Researcher: The target is 5-hydroxyisourate hydrolase from a Chloroflexota bacterium.

Target sequence: MSTHVLDTGRGAPAAGVHVTLFKLGEDDRPIRLTQALTDDDGRVRDLLERPLSPGTYRLEFSLAGRTVADDTDDQFFRRLSIDLRIDDASRSYHVPLLVAPFSMTTYRGS

Starting minibinder sequence: SPAVRLVAYLLRQPDDEFYVDEIAHLLLQSGDEGAIDYVARAARDDPRLREKFREFRRSTRHRALRARVDRLLAGQ

A model of the two together, with the target as the first chain:
């Protein structure tokens, strides 16, 4: 699993964003699997080196202090947490994030 | 504009297999005409970039993304 974080308000990649991957266990209890920072290109290339079992995963982005809206004193979006159903654990998944001051877009990459 | 800066950044990434996907999504989210024109000019001047966009278009079922790719390949 990989991601790419772009700050569309600044027009630049978002470096130093904390990205955490969990797997949801019994009663949707999150079990932390890994954490990484986006690099200077705004990327985490490999949150996991190999596929895990099918199931529900949570991808969490800590945005506070790492993406900047134009000339704002306070960043509106602080954190994004998304739950992903992984049925085919044999493939890689790319889940980018486009962050604007008052909107966000995430999608499953090709 | 911020969108133009981002597409310029993404076009400078050598051998990034995901950059045309990211450009297409960025163009869809922003709606910035200057960014669309910037990418269209780059694709007109670079046959390899045009082919990467054609491959992406064939692989995606997302109608709005396909429309964005069609527009930039038409040289708008």
């Amino acid at each position: 699993m990989s991601t790419h974080v772009l700050d569309t308000g600044r027009g630049a990649p978002a470096a130093g964003v904390h990205v955490t991957l969990f797997k949801l266990g019994e009663d949707d209890r999150p079990i932390r699997l890994t954490q990484a920072l986006t690099d200077d290109d705004g990327r985490v290339r490999d949150l996991l080196e190999r596929p895990l079992s099918p199931g529900t995963y949570r991808l969490e982005f800590s945005l506070a202090g790492r993406t900047v809206a134009d000339d704002t004193d306070d960043q509106f979006f602080r954190r994004l947490s998304i739950d992903l159903r992984i049925d085919d654990a044999s493939r890689s998944y790319h889940v980018p994030l486009l962050v604007a001051p008052f909107s966000m877009t995430t999608y499953r990459g090709s | 504009s911020p969108a133009v800066r981002l597409v310029a950044y993404l076009l400078r990434q050598p051998d990034d297999e995901f950059y045309v996907d990211e450009i297409a999504h960025l163009l869809l989210q922003s709606g910035d005409e200057g960014a669309i024109d910037y990418v269209a000019r780059a694709a007109r001047d670079d046959p390899r970039l045009r082919e990467k966009f054609r491959e992406f278009r064939r692989s995606t079922r997302h109608r709005a993304l396909r429309a964005r790719v069609d527009r930039l390949l038409a040289g708008q």

Modeller: All structures and binding outcomes here are computed rather than measured.

Researcher: The first variant combines L6S and F18P. What do the original residues touch, and how does it fare?

Modeller: The binder's Leu6, in helix 1, rests against the target's Leu6, Thr8, Gly11 and Ala12, while its Phe18, in helix 2, only grazes the target's Ser110. The variant ranks far worse, with no reliable bound arrangement predicted. Serine removes a hydrophobic contact and proline may distort the helix, but their effects cannot be separated. The starting design remains the parent.

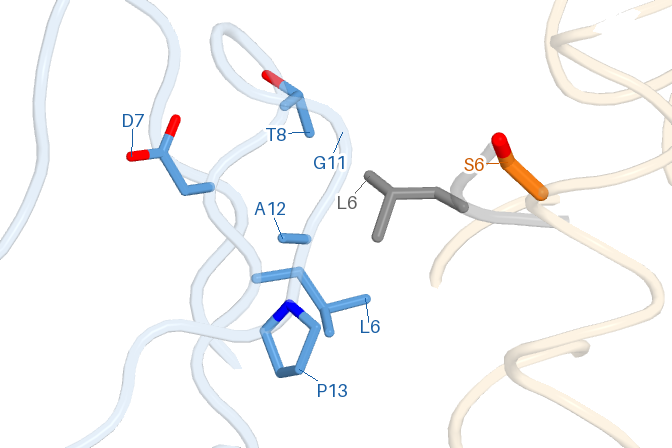
L6S, with the variant laid onto the parent's pose, showing the old side chain in gray, the new one in orange and target residues, including Leu6, Thr8, Gly11 and Ala12, in blue. The close-ups each come from a single predicted structure, whose polar contacts are dashed; the text counts only contacts that most of the models share.

Researcher: What about L6A alone, facing that same patch?

Modeller: Computed binding goes down, so leucine stays. Alanine reaches only the target's Gly11. The binder's Tyr9 picks up the target's Leu6, but its Glu22 loses a hydrogen bond to the target's His94, and its Gln29 leaves the target's Leu98. A methyl group is probably too small to cover this patch.

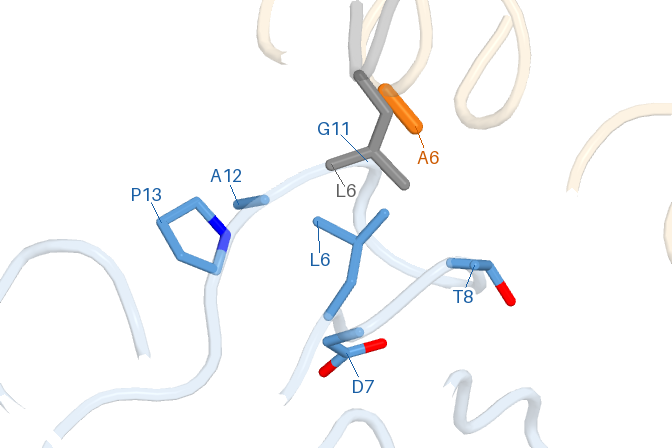
L6A beside the target's Leu6, Thr8, Gly11 and Ala12.

Researcher: How does R5E do? The binder's Arg5, in helix 1, hydrogen bonds to the backbone of the target's Arg10.

Modeller: It is predicted to be tolerated, ranking about level with the parent, and is not kept. Glutamate loses the bond and just brushes the target's Arg10 and Gly11. That suggests the bond contributes little, and that this position accepts either charge.

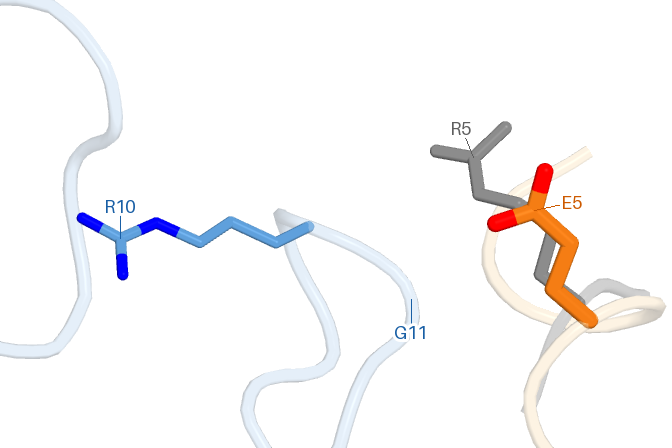
R5E near the target's Arg10 and Gly11.

Researcher: In helix 2, the binder's His25 lies against the target's Tyr107. What happens with H25D?

Modeller: It is predicted to be very damaging, and the variant has no dependable placement on the target. The likely cost is trading a ring that can lie against tyrosine for a short, charged group that prefers water. The parent is unchanged.

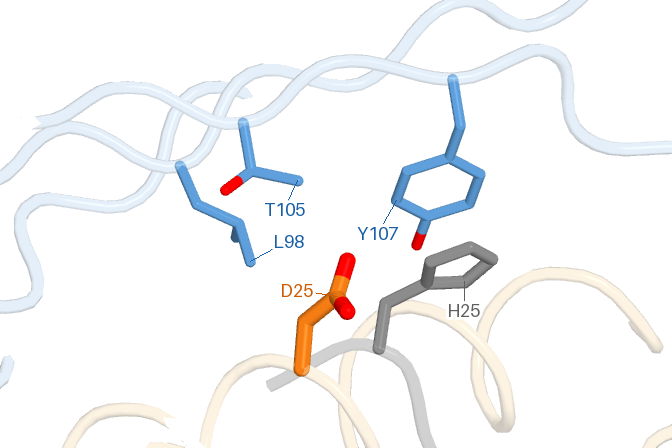
H25D with the target's Leu98, Thr105 and Tyr107.

Researcher: And H25I, replacing the same contact with Tyr107?

Modeller: That ranks worse and is dropped. Isoleucine touches the target's Leu98 and Thr105 as well as Tyr107. However, the binder's Gln29 loses its hold on Leu98 and Thr105, and its Glu22 no longer bonds to the target's His94. A branched side chain may fit less well than a flat ring, displacing its neighbours' interactions.

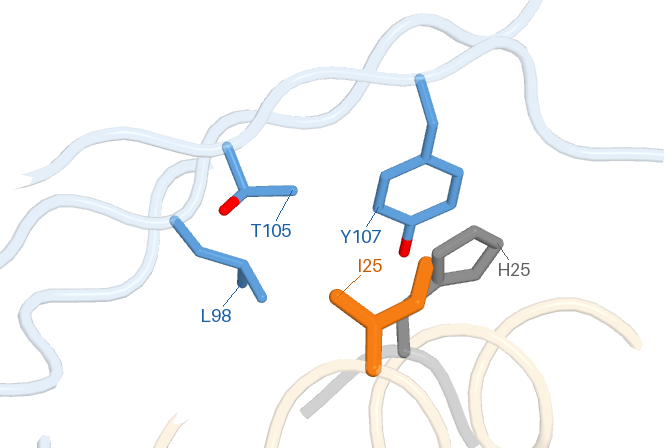
H25I among the target's Leu98, Thr105 and Tyr107.

Researcher: Next is S30T. The binder's Ser30, in helix 2, makes no lasting contact with the target.

Modeller: Computed binding goes up, and this variant becomes the parent. Threonine only skims the target's Thr8, and the binder's Gln29 stops leaning on the target's Leu98. The added methyl group might help a little, but the contacts do not really explain the gain.

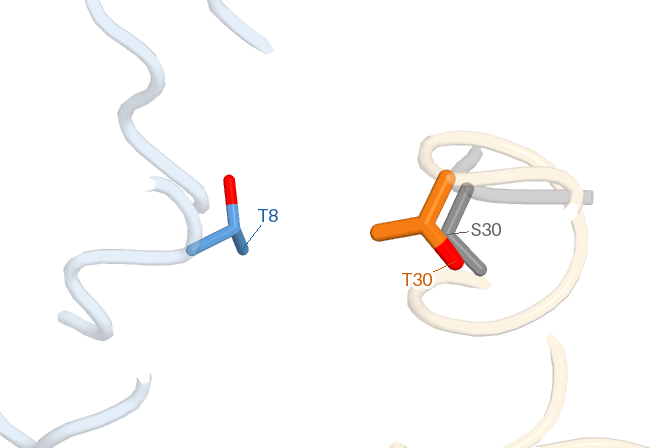
S30T next to the target's Thr8.

Researcher: What about Y19V with L28G? Both are in the binder's helix 2, where Tyr19 grazes the target's Arg43 and Ser110, and Leu28 has no regular contact.

Modeller: The pair is predicted to be damaging, so neither is kept. Neither new residue engages the target. The binder's Phe18 gains contact with the target's His94, while its Gln29 trades a backbone hydrogen bond with the target's Leu98 for packing against it. Glycine and valine both favor helices less than leucine does, so a less stable helix is plausible, though neither substitution can be singled out.

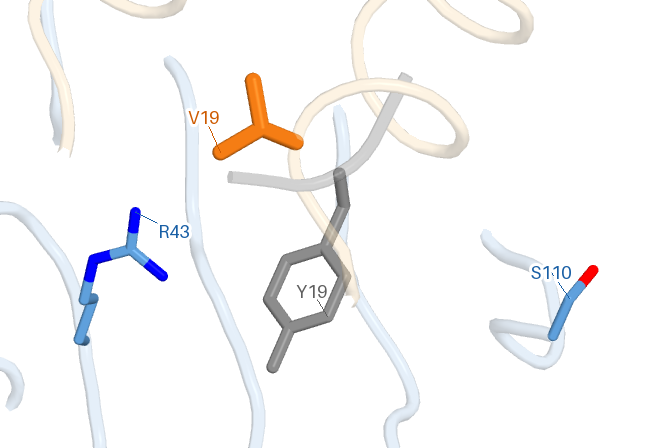
Y19V near the target's Arg43 and Ser110.

Researcher: Now take F18Y with K52Q. In this parent, neither the binder's Phe18 nor its Lys52, in helix 4, holds a consistent target contact.

Modeller: This variant ranks better and is the new parent. Tyr18 settles against the target's His94, Gly109 and Ser110, while Gln52 stays out of the interface. The binder's Asp21 also meets the target's Tyr107, and its Glu22 gains a backbone hydrogen bond with that residue. Helix 2 may be better seated, but the gain belongs to the pair, since neither substitution appears alone.

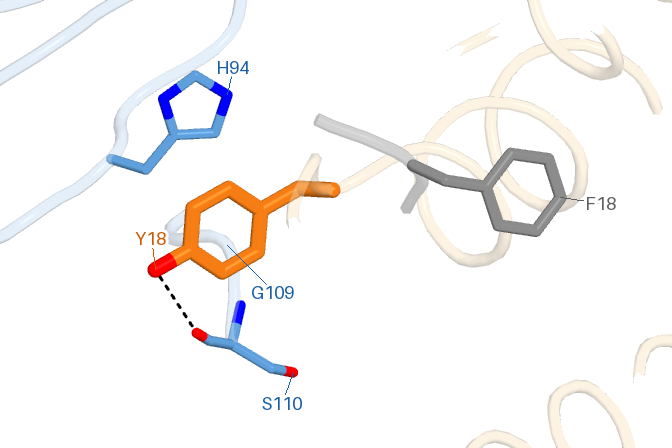
F18Y, with the earlier binder laid onto the variant's pose, beside the target's His94, Gly109 and Ser110.

Researcher: How do P14G and H25N fare together? The binder's Pro14 sits in a loop without lasting target contact, and its His25 still rests on the target's Tyr107.

Modeller: Computed binding goes down, and the parent stays. Gly14 makes no contact, while Asn25 still touches Tyr107. The binder's Gln29 gains packing with the target's Leu98 and Thr105, but its Tyr9 loses the target's His4 and its Glu17 loses the target's Arg43. A looser loop or the missing histidine ring could each be responsible.

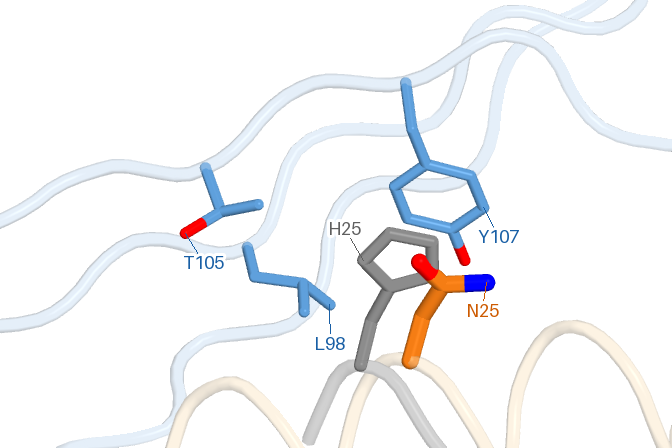
H25N with the target's Leu98, Thr105 and Tyr107.

Researcher: What does Q29N do? The binder's Gln29, in helix 2, now lies against the target's Thr8 and hydrogen bonds to Thr8, Thr105 and the backbone of Leu98.

Modeller: The ranking is essentially unchanged, and it is not adopted. Asparagine keeps the Thr105 bond and touches Leu98, but gives up the other bonds. Elsewhere, the binder's Glu17 loses the target's Arg43 and Arg45, and its Asp21 loses the target's Tyr107. Glutamine's particular hydrogen bonds therefore seem dispensable.

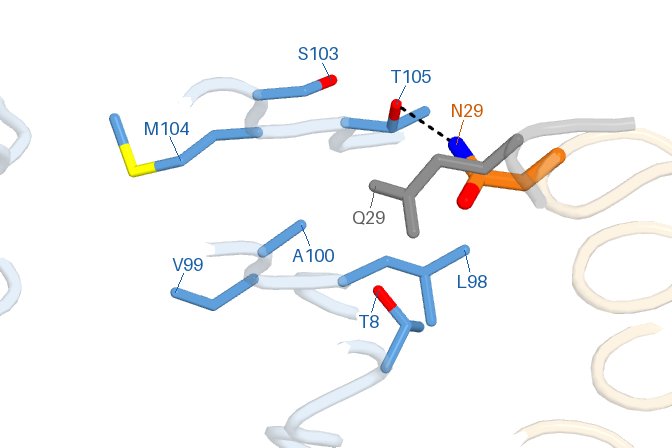
Q29N among target residues including Thr8, Leu98 and Thr105.

Researcher: And Q29F, in place of those same glutamine contacts?

Modeller: It is predicted to be advantageous and is carried into the parent. Phenylalanine nestles among the target's Thr8, Leu98, Ala100, Ser103, Met104 and Thr105, and the binder's Thr30 now sits against Thr8. The binder's Glu17 and Asp21 lose the same contacts as with Q29N. The ring probably buries a largely nonpolar patch that neither amide covers well, which would outweigh the lost hydrogen bonds.

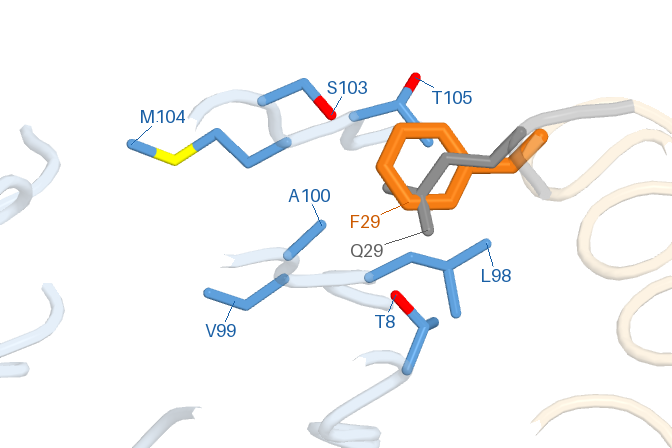
Q29F with the target's Thr8, Leu98, Ala100, Ser103, Met104 and Thr105.

Researcher: The binder's Tyr18 currently contacts the target's His94 and Gly109. What is the result of Y18N?

Modeller: It is predicted to be tolerated, with no gain, so tyrosine stays. Asparagine loses both contacts and only brushes the target's Ser110. The ring's packing appears to matter little in this parent, which is another reason not to credit the earlier paired gain to F18Y alone.

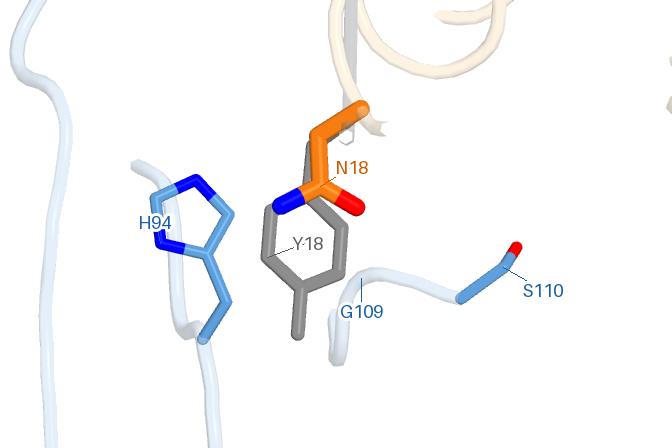
Y18N near the target's His94, Gly109 and Ser110.

Researcher: The binder's Glu22, in helix 2, lies against the target's His4 and hydrogen bonds to both His4 and His94. How does E22H compare?

Modeller: It ranks worse and is set aside. The new histidine keeps a bond to His94 and touches the target's His4 and Pro96, but the His4 bond is gone. A carboxylate may be better able to link the target's histidines than a stiff, mostly neutral ring.

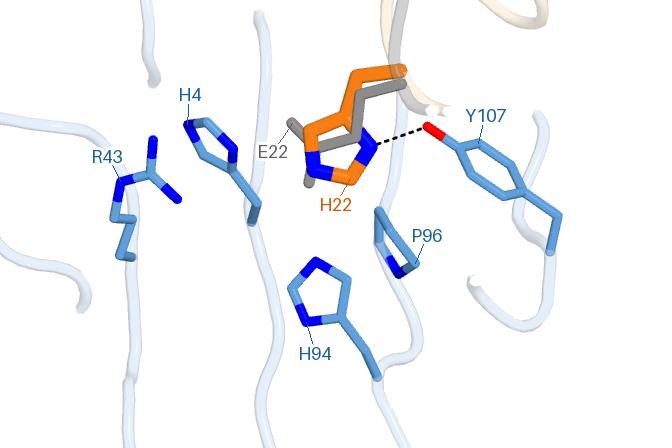
E22H with the target's His4, His94 and Pro96.

Researcher: What about E22Q, at the same site between the target's histidines?

Modeller: Computed binding goes down here too, leaving the parent in place. Glutamine bonds to the target's His4 and touches His4 and Leu6, but loses His94. Since it is nearly the same size as glutamate, this points to the carboxylate itself. Both its oxygens accept hydrogen bonds, and its charge may suit the target's nearby Arg43, with which it forms a salt bridge in the starting design.

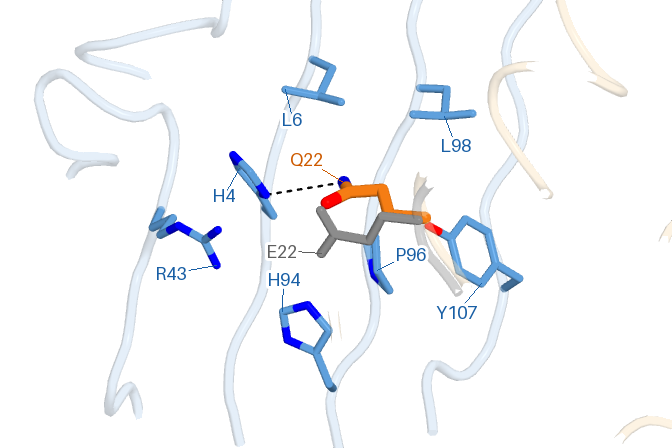
E22Q beside the target's His4, Leu6, Arg43 and His94.

Researcher: And if E22Y replaces the bonds to the target's His4 and His94?

Modeller: The variant ranks far worse and is discarded. Tyrosine spreads across the target's His4, Leu6, Pro96, Leu98 and Tyr107, and bonds to the backbone of His4 and Leu97. Despite that broad contact, it lacks the charge and the bonds to the histidine side chains, and its bulk may strain the fit. Touching more of the target does not guarantee better predicted binding.

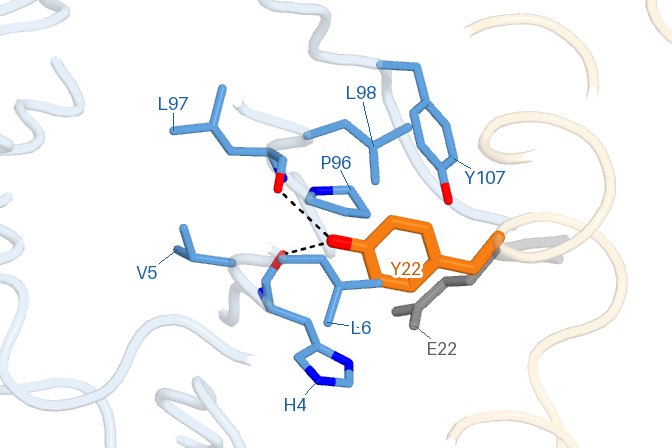
E22Y among the target's His4, Leu6, Pro96, Leu97, Leu98 and Tyr107.

Researcher: Back at the binder's Tyr18, against the target's His94 and Gly109, what does Y18L do?

Modeller: Computed binding holds about steady, and the parent is retained. Leucine makes no persistent target contact, while the binder's Glu17 gains a backbone hydrogen bond with the target's Arg43 and a salt bridge with its Arg45. These may compensate, though together with Y18N the result suggests a permissive position.

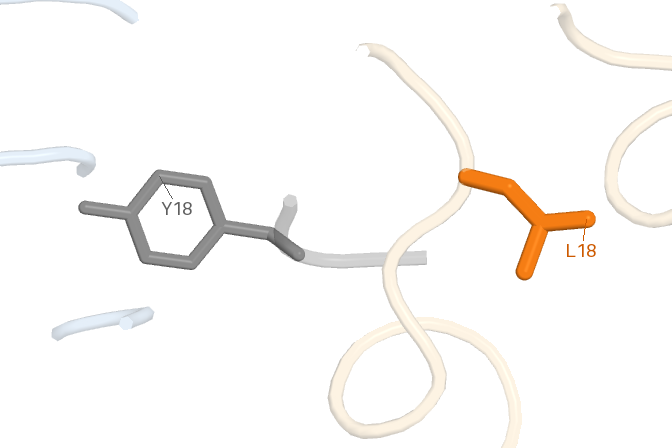
Y18L, with the earlier binder laid onto the variant's pose and no target residue close enough to be drawn.

Researcher: How does E22K fare, replacing the glutamate that links the target's His4 and His94?

Modeller: It is predicted to be damaging and is not kept. Lysine still hydrogen bonds to both histidines and touches the target's His4 and Pro96, but it brings a positive charge close to the target's Arg43. The binder's Asp21 also loses a hydrogen bond to the target's Ser110. Bonding to the histidines seems insufficient without the negative charge, which every replacement here removes.

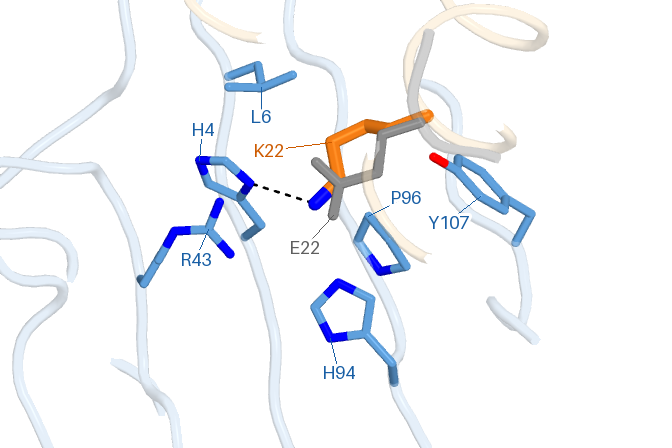
E22K with the target's His4, Arg43, His94 and Pro96.

Researcher: Which design is best overall?

Modeller: The one carrying F18Y, Q29F, S30T and K52Q. It ranks far better than the start, and its interface is predicted with confidence.

Final sequence: SPAVRLVAYLLRQPDDEYYVDEIAHLLLFTGDEGAIDYVARAARDDPRLREQFREFRRSTRHRALRARVDRLLAGQ

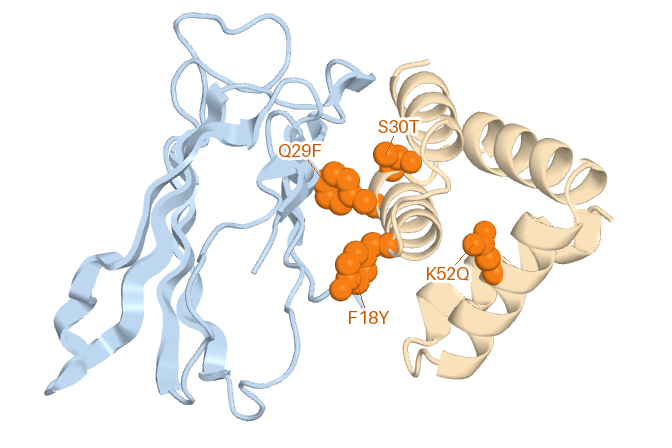
The final complex, with the target in pale blue, the binder in pale orange and the side chains that differ from the start as orange spheres.

Researcher: So what does this target want from a binder?

Modeller: The predictions favor hydrophobic contacts around a charged anchor. On helix 1, that means leucine at binder position 6, covering the target's Leu6, Thr8, Gly11 and Ala12. On helix 2, they favor glutamate at 22 by the target's His4 and His94, histidine at 25 against its Tyr107, and phenylalanine at 29 over its Leu98 and Ala100. Threonine is preferred to serine at 30, beside the target's Thr8.

The binder's Tyr9, Asp16 and Asp21 also make polar contacts, with the target's Asp41, Arg43 and Ser110 respectively, but no substitution tests their worth. Binder positions 5 and 18 look more permissive.

The predictions argue against a small side chain at 6, a neutral, positive or bulky one at 22, and aspartate or isoleucine at 25. Proline or glycine in helix 2 also warrants caution, although each appears only alongside another substitution.